Target, subunit A of the Pseudomonas Asp-tRNA(Asn)/Glu-tRNA(Gln) amidotransferase GatCAB: MELTKDAARSLRDGGIDAIAALDVALSKVLKELDQAQHAEFKNAIGRAITAVINETITPAIKAYPVLEPDQATWGEVVGRQAAKRATFG

Starting design, a 71-residue minibinder: SKEEVLEILKRRAEEASPEEKEKIEKIIAIVEKMPEAHEEVFKQIEILLALGLPNTYDIIYNLVKEAAENQ

Structure prediction before any mutation:
């Protein structure tokens, strides 16, 4: 599968946004459930997030290493995607 | 790399709350035992640390535990 740079950027950004949404979901679930149930959902959400990294972010950066942001830029992308969700949500 | 991940984790542990420090130290223990060939896993950890999400260490712990089990 041939990946353009623009498509790779979209894949990376979509993956970051999905990870942020899953993290929010985990926080809400843990707040509502007994601690005895926490490990099950931490493991499940952790696997989902890892799969998103492996199938979106990692392939995009391998195809176009320039897409790997530094630490400050990672946070900026998360914030921008969260703002888009709030606007269209 | 393994060395870069360990350096970041140890620094984070020094700044962390007691609960977070305990989680970070469990991650360090697993990472120290992992072969350096797990470069993809170490890169994933770096990405997760950079994203800075509230559940970062729970997610990283699951990642390294599963990677070690598939060794």
């Amino acid at each position: 599968m041939e990946l353009t740079k623009d498509a790779a950027r979209s894949l990376r950004d979509g993956g970051i946004d999905a990870i942020a949404a899953l993290d929010v979901a985990l926080s809400k679930v843990l707040k509502e459930l007994d601690q005895a149930q926490h490990a099950e959902f931490k493991n499940a959400i952790g696997r989902a997030i890892t799969a998103v990294i492996n199938e979106t972010i990692t392939p995009a950066i391998k195809a176009y290493p320039v897409l790997e942001p530094d630490q400050a830029t990672w946070g900026e992308v998360v914030g921008r995607q969260a703002a888009k969700r709030a606007t269209f949500g | 790399s393994k060395e870069e991940v360990l350096e970041i984790l140890k620094r984070r542990a020094e700044e962390a709350s007691p609960e977070e420090k305990e989680k970070i130290e469990k991650i360090i223990a697993i990472v120290e035992k992992m072969p350096e060939a797990h470069e993809e896993v170490f890169k994933q950890i770096e990405i997760l640390l950079a994203l800075g999400l509230p559940n970062t260490y729970d997610i990283i712990y699951n990642l390294v535990k599963e990677a070690a089990e598939n060794q």

The site is mostly helical. It combines a hydrophobic surface, including target Ile16, Ile19, Ile49, Ile53 and Trp74, with polar residues such as Asp23, Ser27, Lys42, Arg47, Asn54 and Glu68. The binder meets it with its third and fourth helices and the loop between them.

All structures and outcomes are computed rather than measured, with each effect taken from a comparison of modelled interfaces. Every swap is in the binder, and each design is built on and judged against the working design, the best one so far.

## Design 1: positions 51 and 63

Leu51 to Arg with Leu63 to Ile makes predicted binding much weaker. In the starting design, binder Leu51 lies against target Ile16, Ile19 and Trp74, and binder Leu63 against target Thr50. The variant cannot be placed reliably, so its contacts are unknown. A charge entering a hydrophobic patch is a plausible cause, though the swaps are not separated.

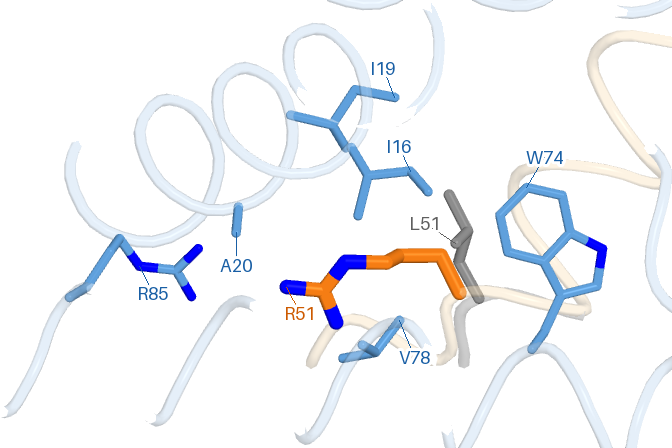
Leu51 to Arg, with the old side chain gray, the new one orange and target residues, including Ile16, Ile19 and Trp74, blue. In every panel, a dashed line is a polar contact in that particular model; the description keeps to bonds found in a majority of the models.

## Design 2: positions 40 and 66

Glu40 to Lys and Glu66 to Gln leave predicted binding about the same. The binder's glutamates form salt bridges with target Lys62 and Arg47, respectively. Lys40 finds no steady partner and Gln66 only grazes Arg47, suggesting that neither bridge is essential. The swaps are not kept.

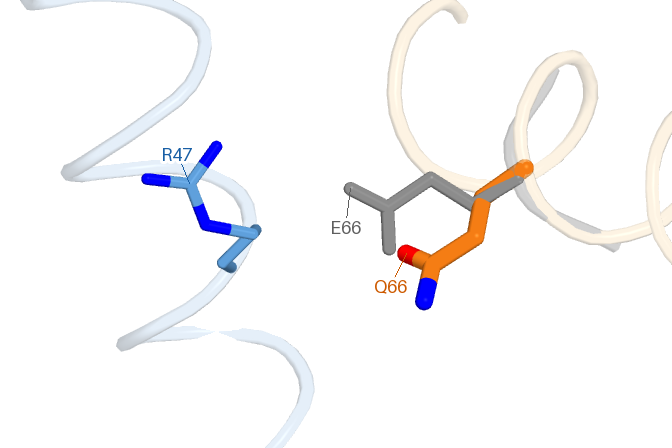
Glu66 to Gln beside target Arg47.

## Design 3: positions 40 and 47

With Glu40 to Lys and Ile47 to Phe, predicted binding is weaker. Binder Ile47 rests on target Trp74; the phenyl ring keeps that contact and reaches target Ile61 and Glu68, while binder Leu53 loses target Ile19. Lys40 again gives up the bridge to target Lys62. Since design 2 tolerates that loss, the bulky ring is the likelier cause.

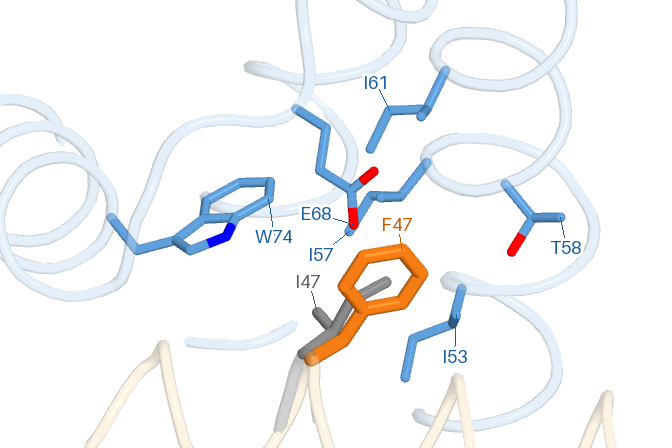
Ile47 to Phe among target Ile61, Glu68 and Trp74.

## Design 4: positions 50 and 58

Ala50 to Glu and Asp58 to Glu give much weaker predicted binding. Binder residue 50 stays against target Gln71 and Trp74 and adds a hydrogen bond to Trp74, while residue 58 keeps its salt bridge with target Lys42. These contacts do not explain the loss. One possibility is the cost of partly burying a carboxylate where a methyl group fits.

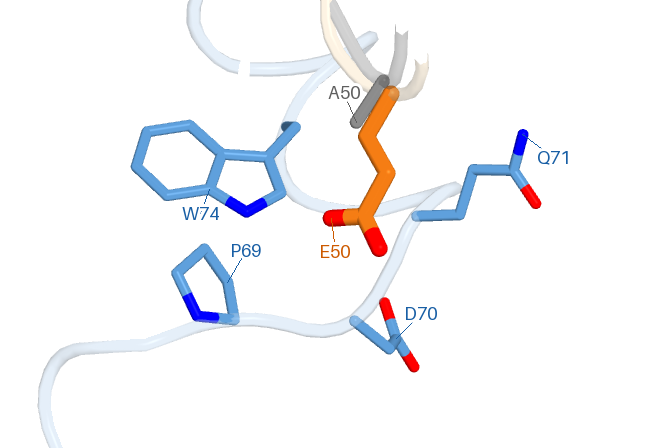
Ala50 to Glu near target Asp70, Gln71 and Trp74.

## Design 5: positions 59 and 66

After Ile59 to Thr and Glu66 to Met, predicted binding is essentially unchanged, and the working design stays. Binder Thr59 retains target Ile49 but no longer reaches Gly46. Binder Met66 lies along target Arg47 without the salt bridge, again suggesting that this charge pair is dispensable.

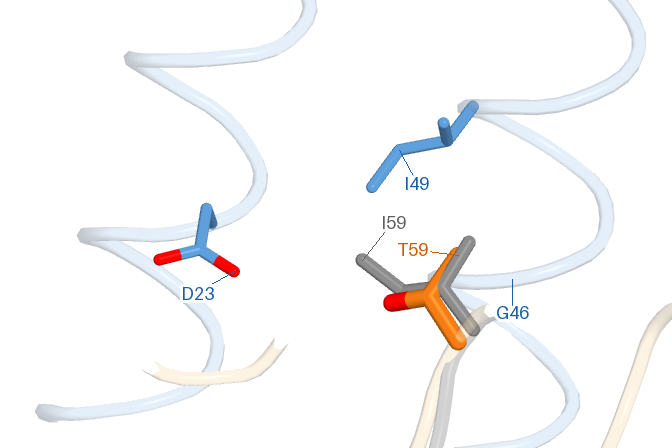
Ile59 to Thr near target Gly46 and Ile49.

## Design 6: positions 47 and 53

Ile47 to Leu with Leu53 to Ala weakens predicted binding. Binder residue 47 shifts from target Trp74 to Ile57, Ile61 and Pro69, and binder Ala50 also loses Trp74. In the binder's loop, Ala53 keeps target Asp23 but gives up Ile19 and Ala20. Reduced hydrophobic cover in either place could account for the result.

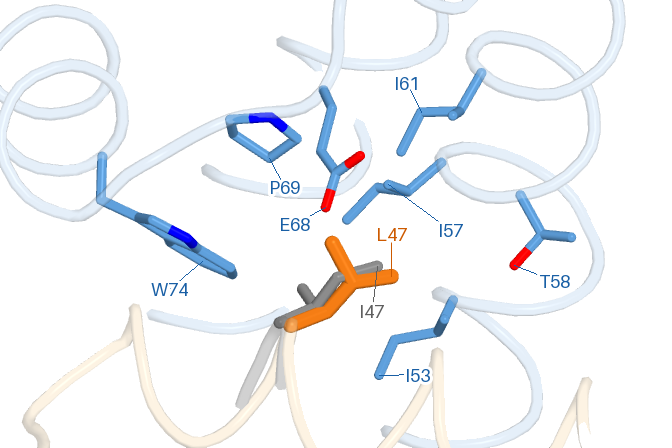
Ile47 to Leu among target Ile57, Ile61, Pro69 and Trp74.

## Design 7: positions 44 and 62

Gln44 to Asn and Asn62 to Ala make predicted binding stronger, and both enter the working design. Binder Asn44, like the glutamine, touches target Ile53 and hydrogen bonds to target Asn54. Binder Ala62 settles against target Asn43, replacing glancing contacts with Asn43, Gly46 and Arg47. The shorter side chains may let the helices fit more snugly, even though binder Glu40 loses its bridge to target Lys62.

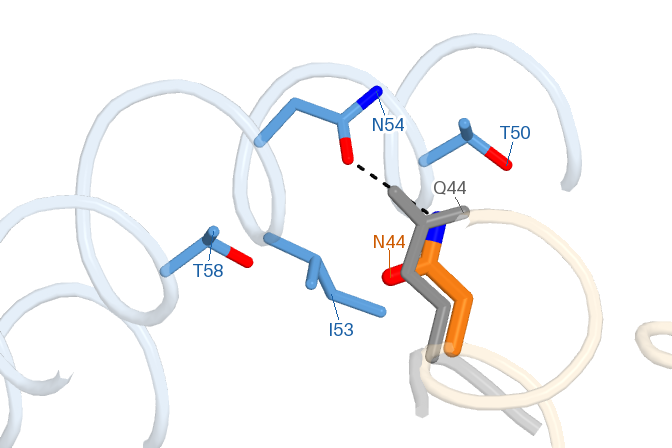
Gln44 to Asn beside target Ile53 and Asn54.

## Design 8: positions 36, 44, 51 and 59

Combining Glu36 to Asp, Asn44 to Ala, Leu51 to Arg and Ile59 to Leu leaves predicted binding much weaker. Binder Ala44 loses the hydrogen bond to target Asn54, and binder Arg51 trades target Trp74 for Val78 while remaining against Ile16 and Ile19. Binder Leu59 adds target Ile45, and residue 36 stays off the interface. As in design 1, arginine among hydrophobic groups is suspect, but the missing hydrogen bond may contribute.

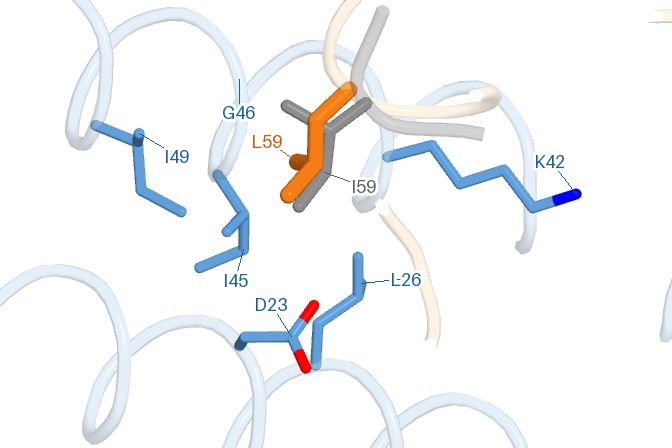
Ile59 to Leu near target Ile45 and Ile49.

## Design 9: positions 55 and 58

Asn55 to Asp and Asp58 to Ile yield weaker predicted binding. Binder Asn55 hydrogen bonds to target Ser27 and to both the side chain and backbone of target Asp23. Aspartate lacks the amide donor, keeps only part of this network and puts a negative charge beside Asp23. Binder Ile58 still touches target Lys42 but cannot form the salt bridge. Either electrostatic change could be costly.

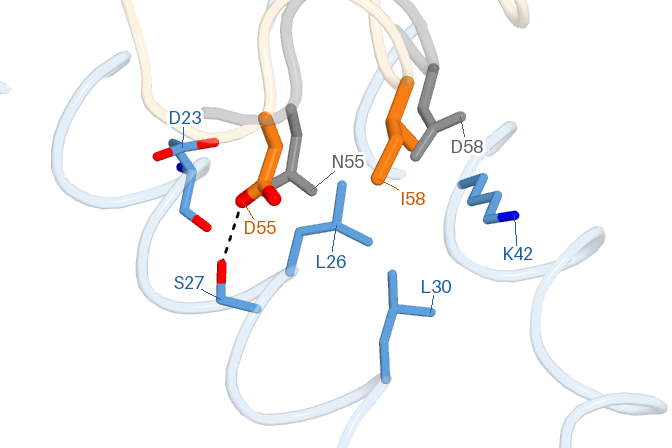
Asn55 to Asp and Asp58 to Ile with target Asp23, Ser27 and Lys42.

## Design 10: positions 43 and 44

When Lys43 to Arg accompanies Asn44 to Gln, predicted binding is weaker. Binder Arg43 preserves the salt bridge with target Glu68. Binder Gln44 still hydrogen bonds to target Asn54 but here loses contact with Ile53. Together with design 7, this suggests a preference for the shorter amide, although neither design isolates it.

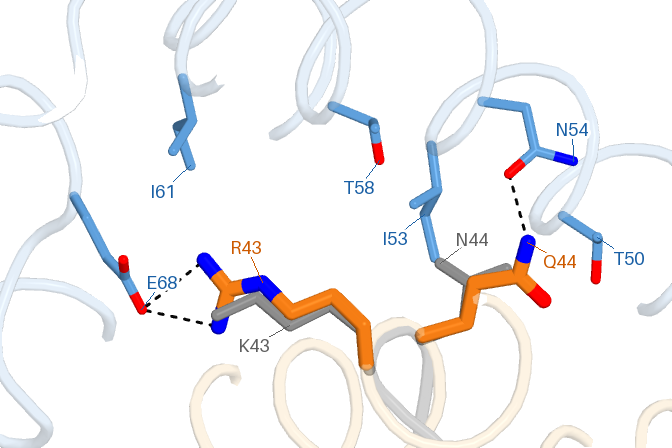
Asn44 to Gln and Lys43 to Arg with target Ile53, Asn54 and Glu68.

## Design 11: positions 40 and 54

Glu40 to Gln with Pro54 to Asn has little effect on predicted binding, and neither is carried forward. Binder residue 40 remains at the fringe of the site. Where the proline only brushes target Asp23, the new asparagine hydrogen bonds to it through the backbone, which proline cannot do as a donor. Looser packing by binder Leu53 and Asn55 may offset this gain.

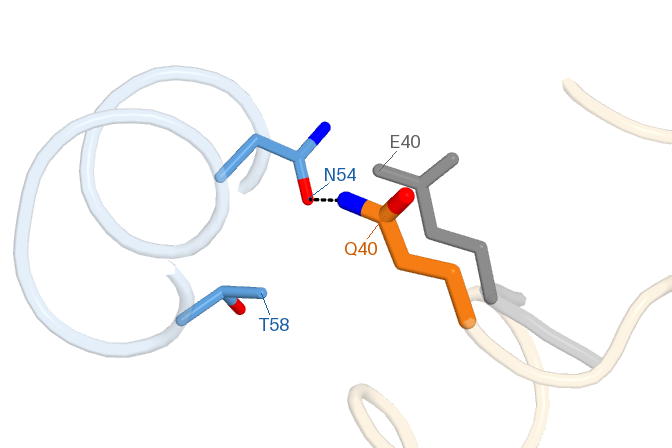
Glu40 to Gln near target Asn54 and Thr58.

## Design 12: positions 40, 43, 44 and 50

Glu40 to Lys, Lys43 to Arg, Asn44 to Leu and Ala50 to Arg together make predicted binding much weaker. No dependable arrangement of the complex emerges, so only the old contacts offer clues. Leucine cannot reproduce the hydrogen bond from binder Asn44 to target Asn54, and arginine may be too large for the place of binder Ala50 against target Trp74.

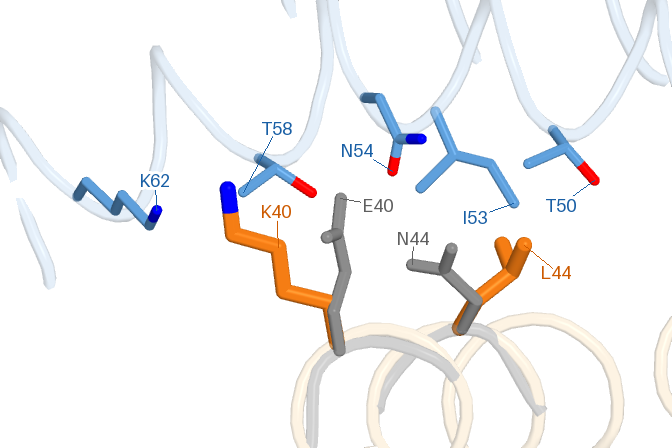
Asn44 to Leu and Glu40 to Lys, laid onto the working design's pose, near target Ile53, Asn54 and Lys62.

## Design 13: positions 40 and 48

With Glu40 to Asp and Leu48 to Phe, predicted binding weakens. Binder Asp40 has no lasting contact, and residue 48 moves from target Ile53 to Ile19 and Ile49. Binder Ile47, Leu51 and Ile59 each gain contacts, so the loss is not obvious from the interface. The ring may fit between the helices less comfortably than leucine.

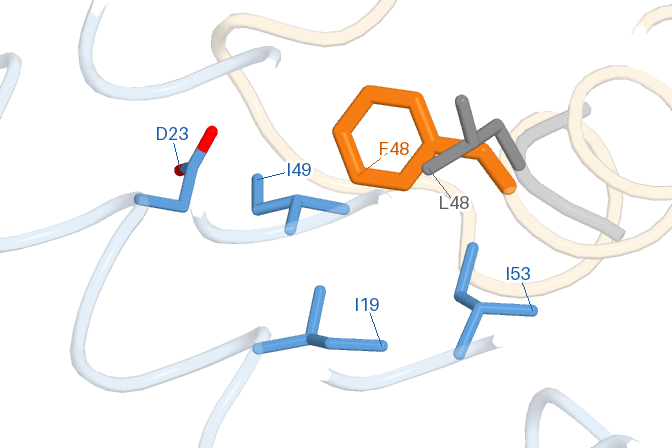
Leu48 to Phe among target Ile19, Ile49 and Ile53.

## Design 14: positions 54 and 63

Pro54 to Glu and Leu63 to Ile strengthen predicted binding, and this becomes the working design. Binder Glu54 makes the backbone hydrogen bond to target Asp23 seen in design 11 and also bonds to target Ser27. Binder residue 63 exchanges a faint contact with target Thr50 for packing against Gly46, and binder Glu66 regains its bridge to target Arg47.

The bond to Ser27 may distinguish glutamate from asparagine here, but the credit cannot be divided. The presence of Ile63 in this design also points to Arg51 as the problem in design 1.

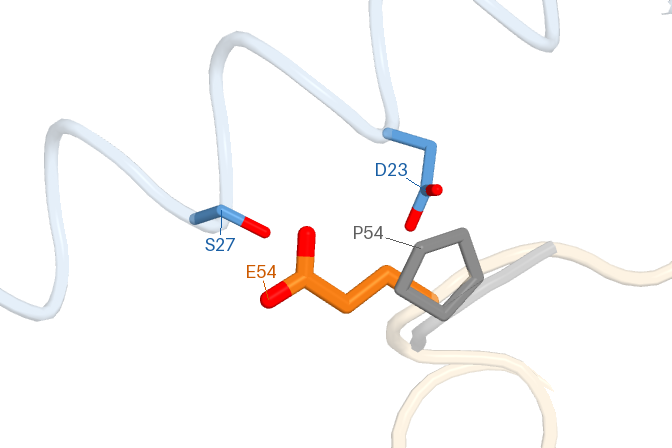
Pro54 to Glu beside target Asp23 and Ser27.

## Design 15: positions 38, 45, 51 and 52

His38 to Asn, Ile45 to Val, Leu51 to Trp and Gly52 to Asn give stronger predicted binding, and all are carried forward. Binder Trp51 retains the leucine's contacts with target Ile16, Ile19 and Trp74 and extends to Ile57 and Val78. The backbone of binder Glu46 also gains a hydrogen bond to target Gln71. The broad indole ring probably fills the hydrophobic patch more fully. The other swapped residues make no steady target contact before or after, though they may help indirectly.

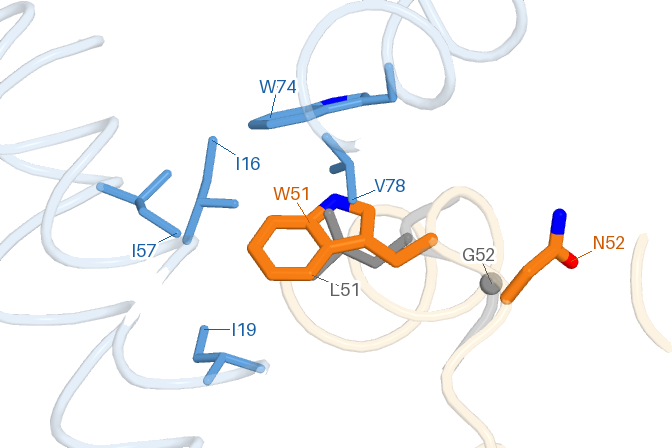
Leu51 to Trp and Gly52 to Asn with target Ile16, Ile19, Ile57, Trp74 and Val78.

## Design 16: positions 50 and 66

Ala50 to Asn with Glu66 to Asn results in weaker predicted binding. Binder Asn50 keeps target Gln71 but loses Trp74, and the backbone bond from binder Glu46 to Gln71 disappears. Binder Asn66 no longer reaches target Arg47. Designs 2 and 5 tolerate other swaps at 66, so position 50 is the more probable source.

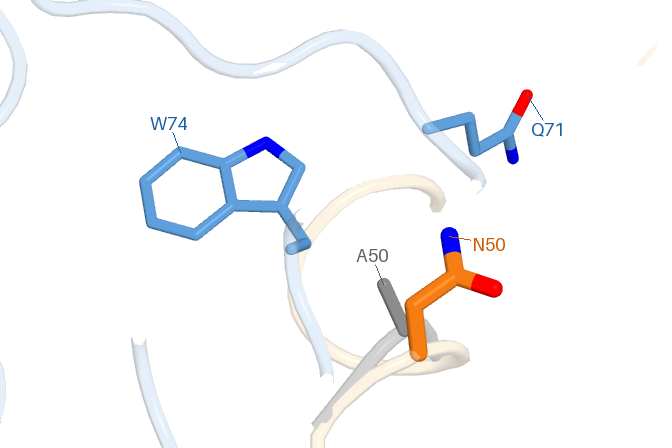
Ala50 to Asn beside target Gln71 and Trp74.

## Design 17: positions 48 and 55

Following Leu48 to Val and Asn55 to His, predicted binding is much weaker. The shorter binder Val48 scarcely reaches target Ile49 and Ile53. Binder His55 keeps its own backbone bond to target Asp23 and a bond to Ser27, but loses the amide's bonds to Asp23. Binder Ala50 also loses target Gln71, and binder Glu66 its salt bridge. Poorer packing and a thinner hydrogen-bond network may both contribute.

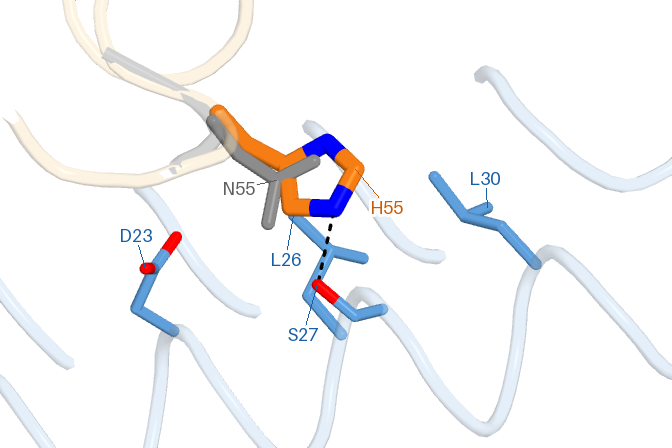
Asn55 to His near target Asp23, Leu26 and Ser27.

## The final design

Design 15 is the best overall, with much stronger predicted binding than the start and a confidently modelled interface. It carries the swaps of designs 7, 14 and 15.

Final sequence: SKEEVLEILKRRAEEASPEEKEKIEKIIAIVEKMPEANEEVFKNVEILLAWNLENTYDIIYAIVKEAAENQ

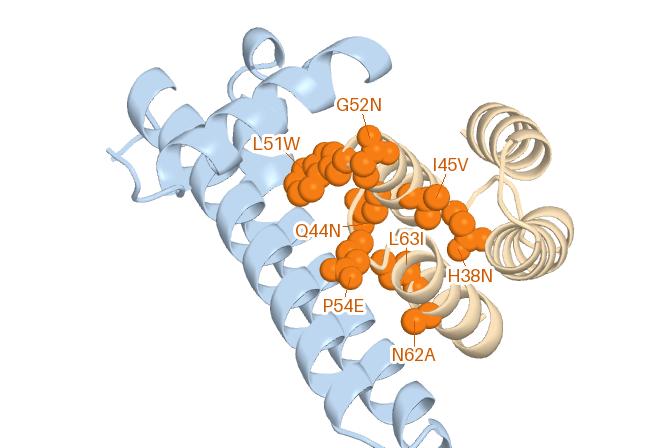
The final complex, with the target pale blue, the binder pale orange and side chains that differ from the start as orange spheres.

## What the target wants from a binder

Because the swaps come in groups, preferences at single positions are inferences. On the binder's third helix, the predictions favor a closely fitted hydrophobic face: tryptophan at 51 for the patch around target Ile16, Ile19 and Trp74, isoleucine at 47 and a small alanine at 50 against Trp74, and leucine at 48 against target Ile49 and Ile53. A short amide at binder position 44 suits target Asn54.

In the binder's loop, they favor leucine at 53 against target Ile19, with glutamate at 54 and asparagine at 55 hydrogen bonding to target Asp23 and Ser27. On the fourth helix, Ala62 and Ile63 each accompany a predicted gain. Binder Lys43 and Asp58 pair with target Glu68 and Lys42, while binder positions 40, 59 and 66 tolerate some variation.

The predictions disfavor binders with arginine at 51, larger polar or charged residues at 50, phenylalanine or leucine at 47, phenylalanine or valine at 48, or alanine at 53, as well as those that give up the amide hydrogen bonds at 44 or 55.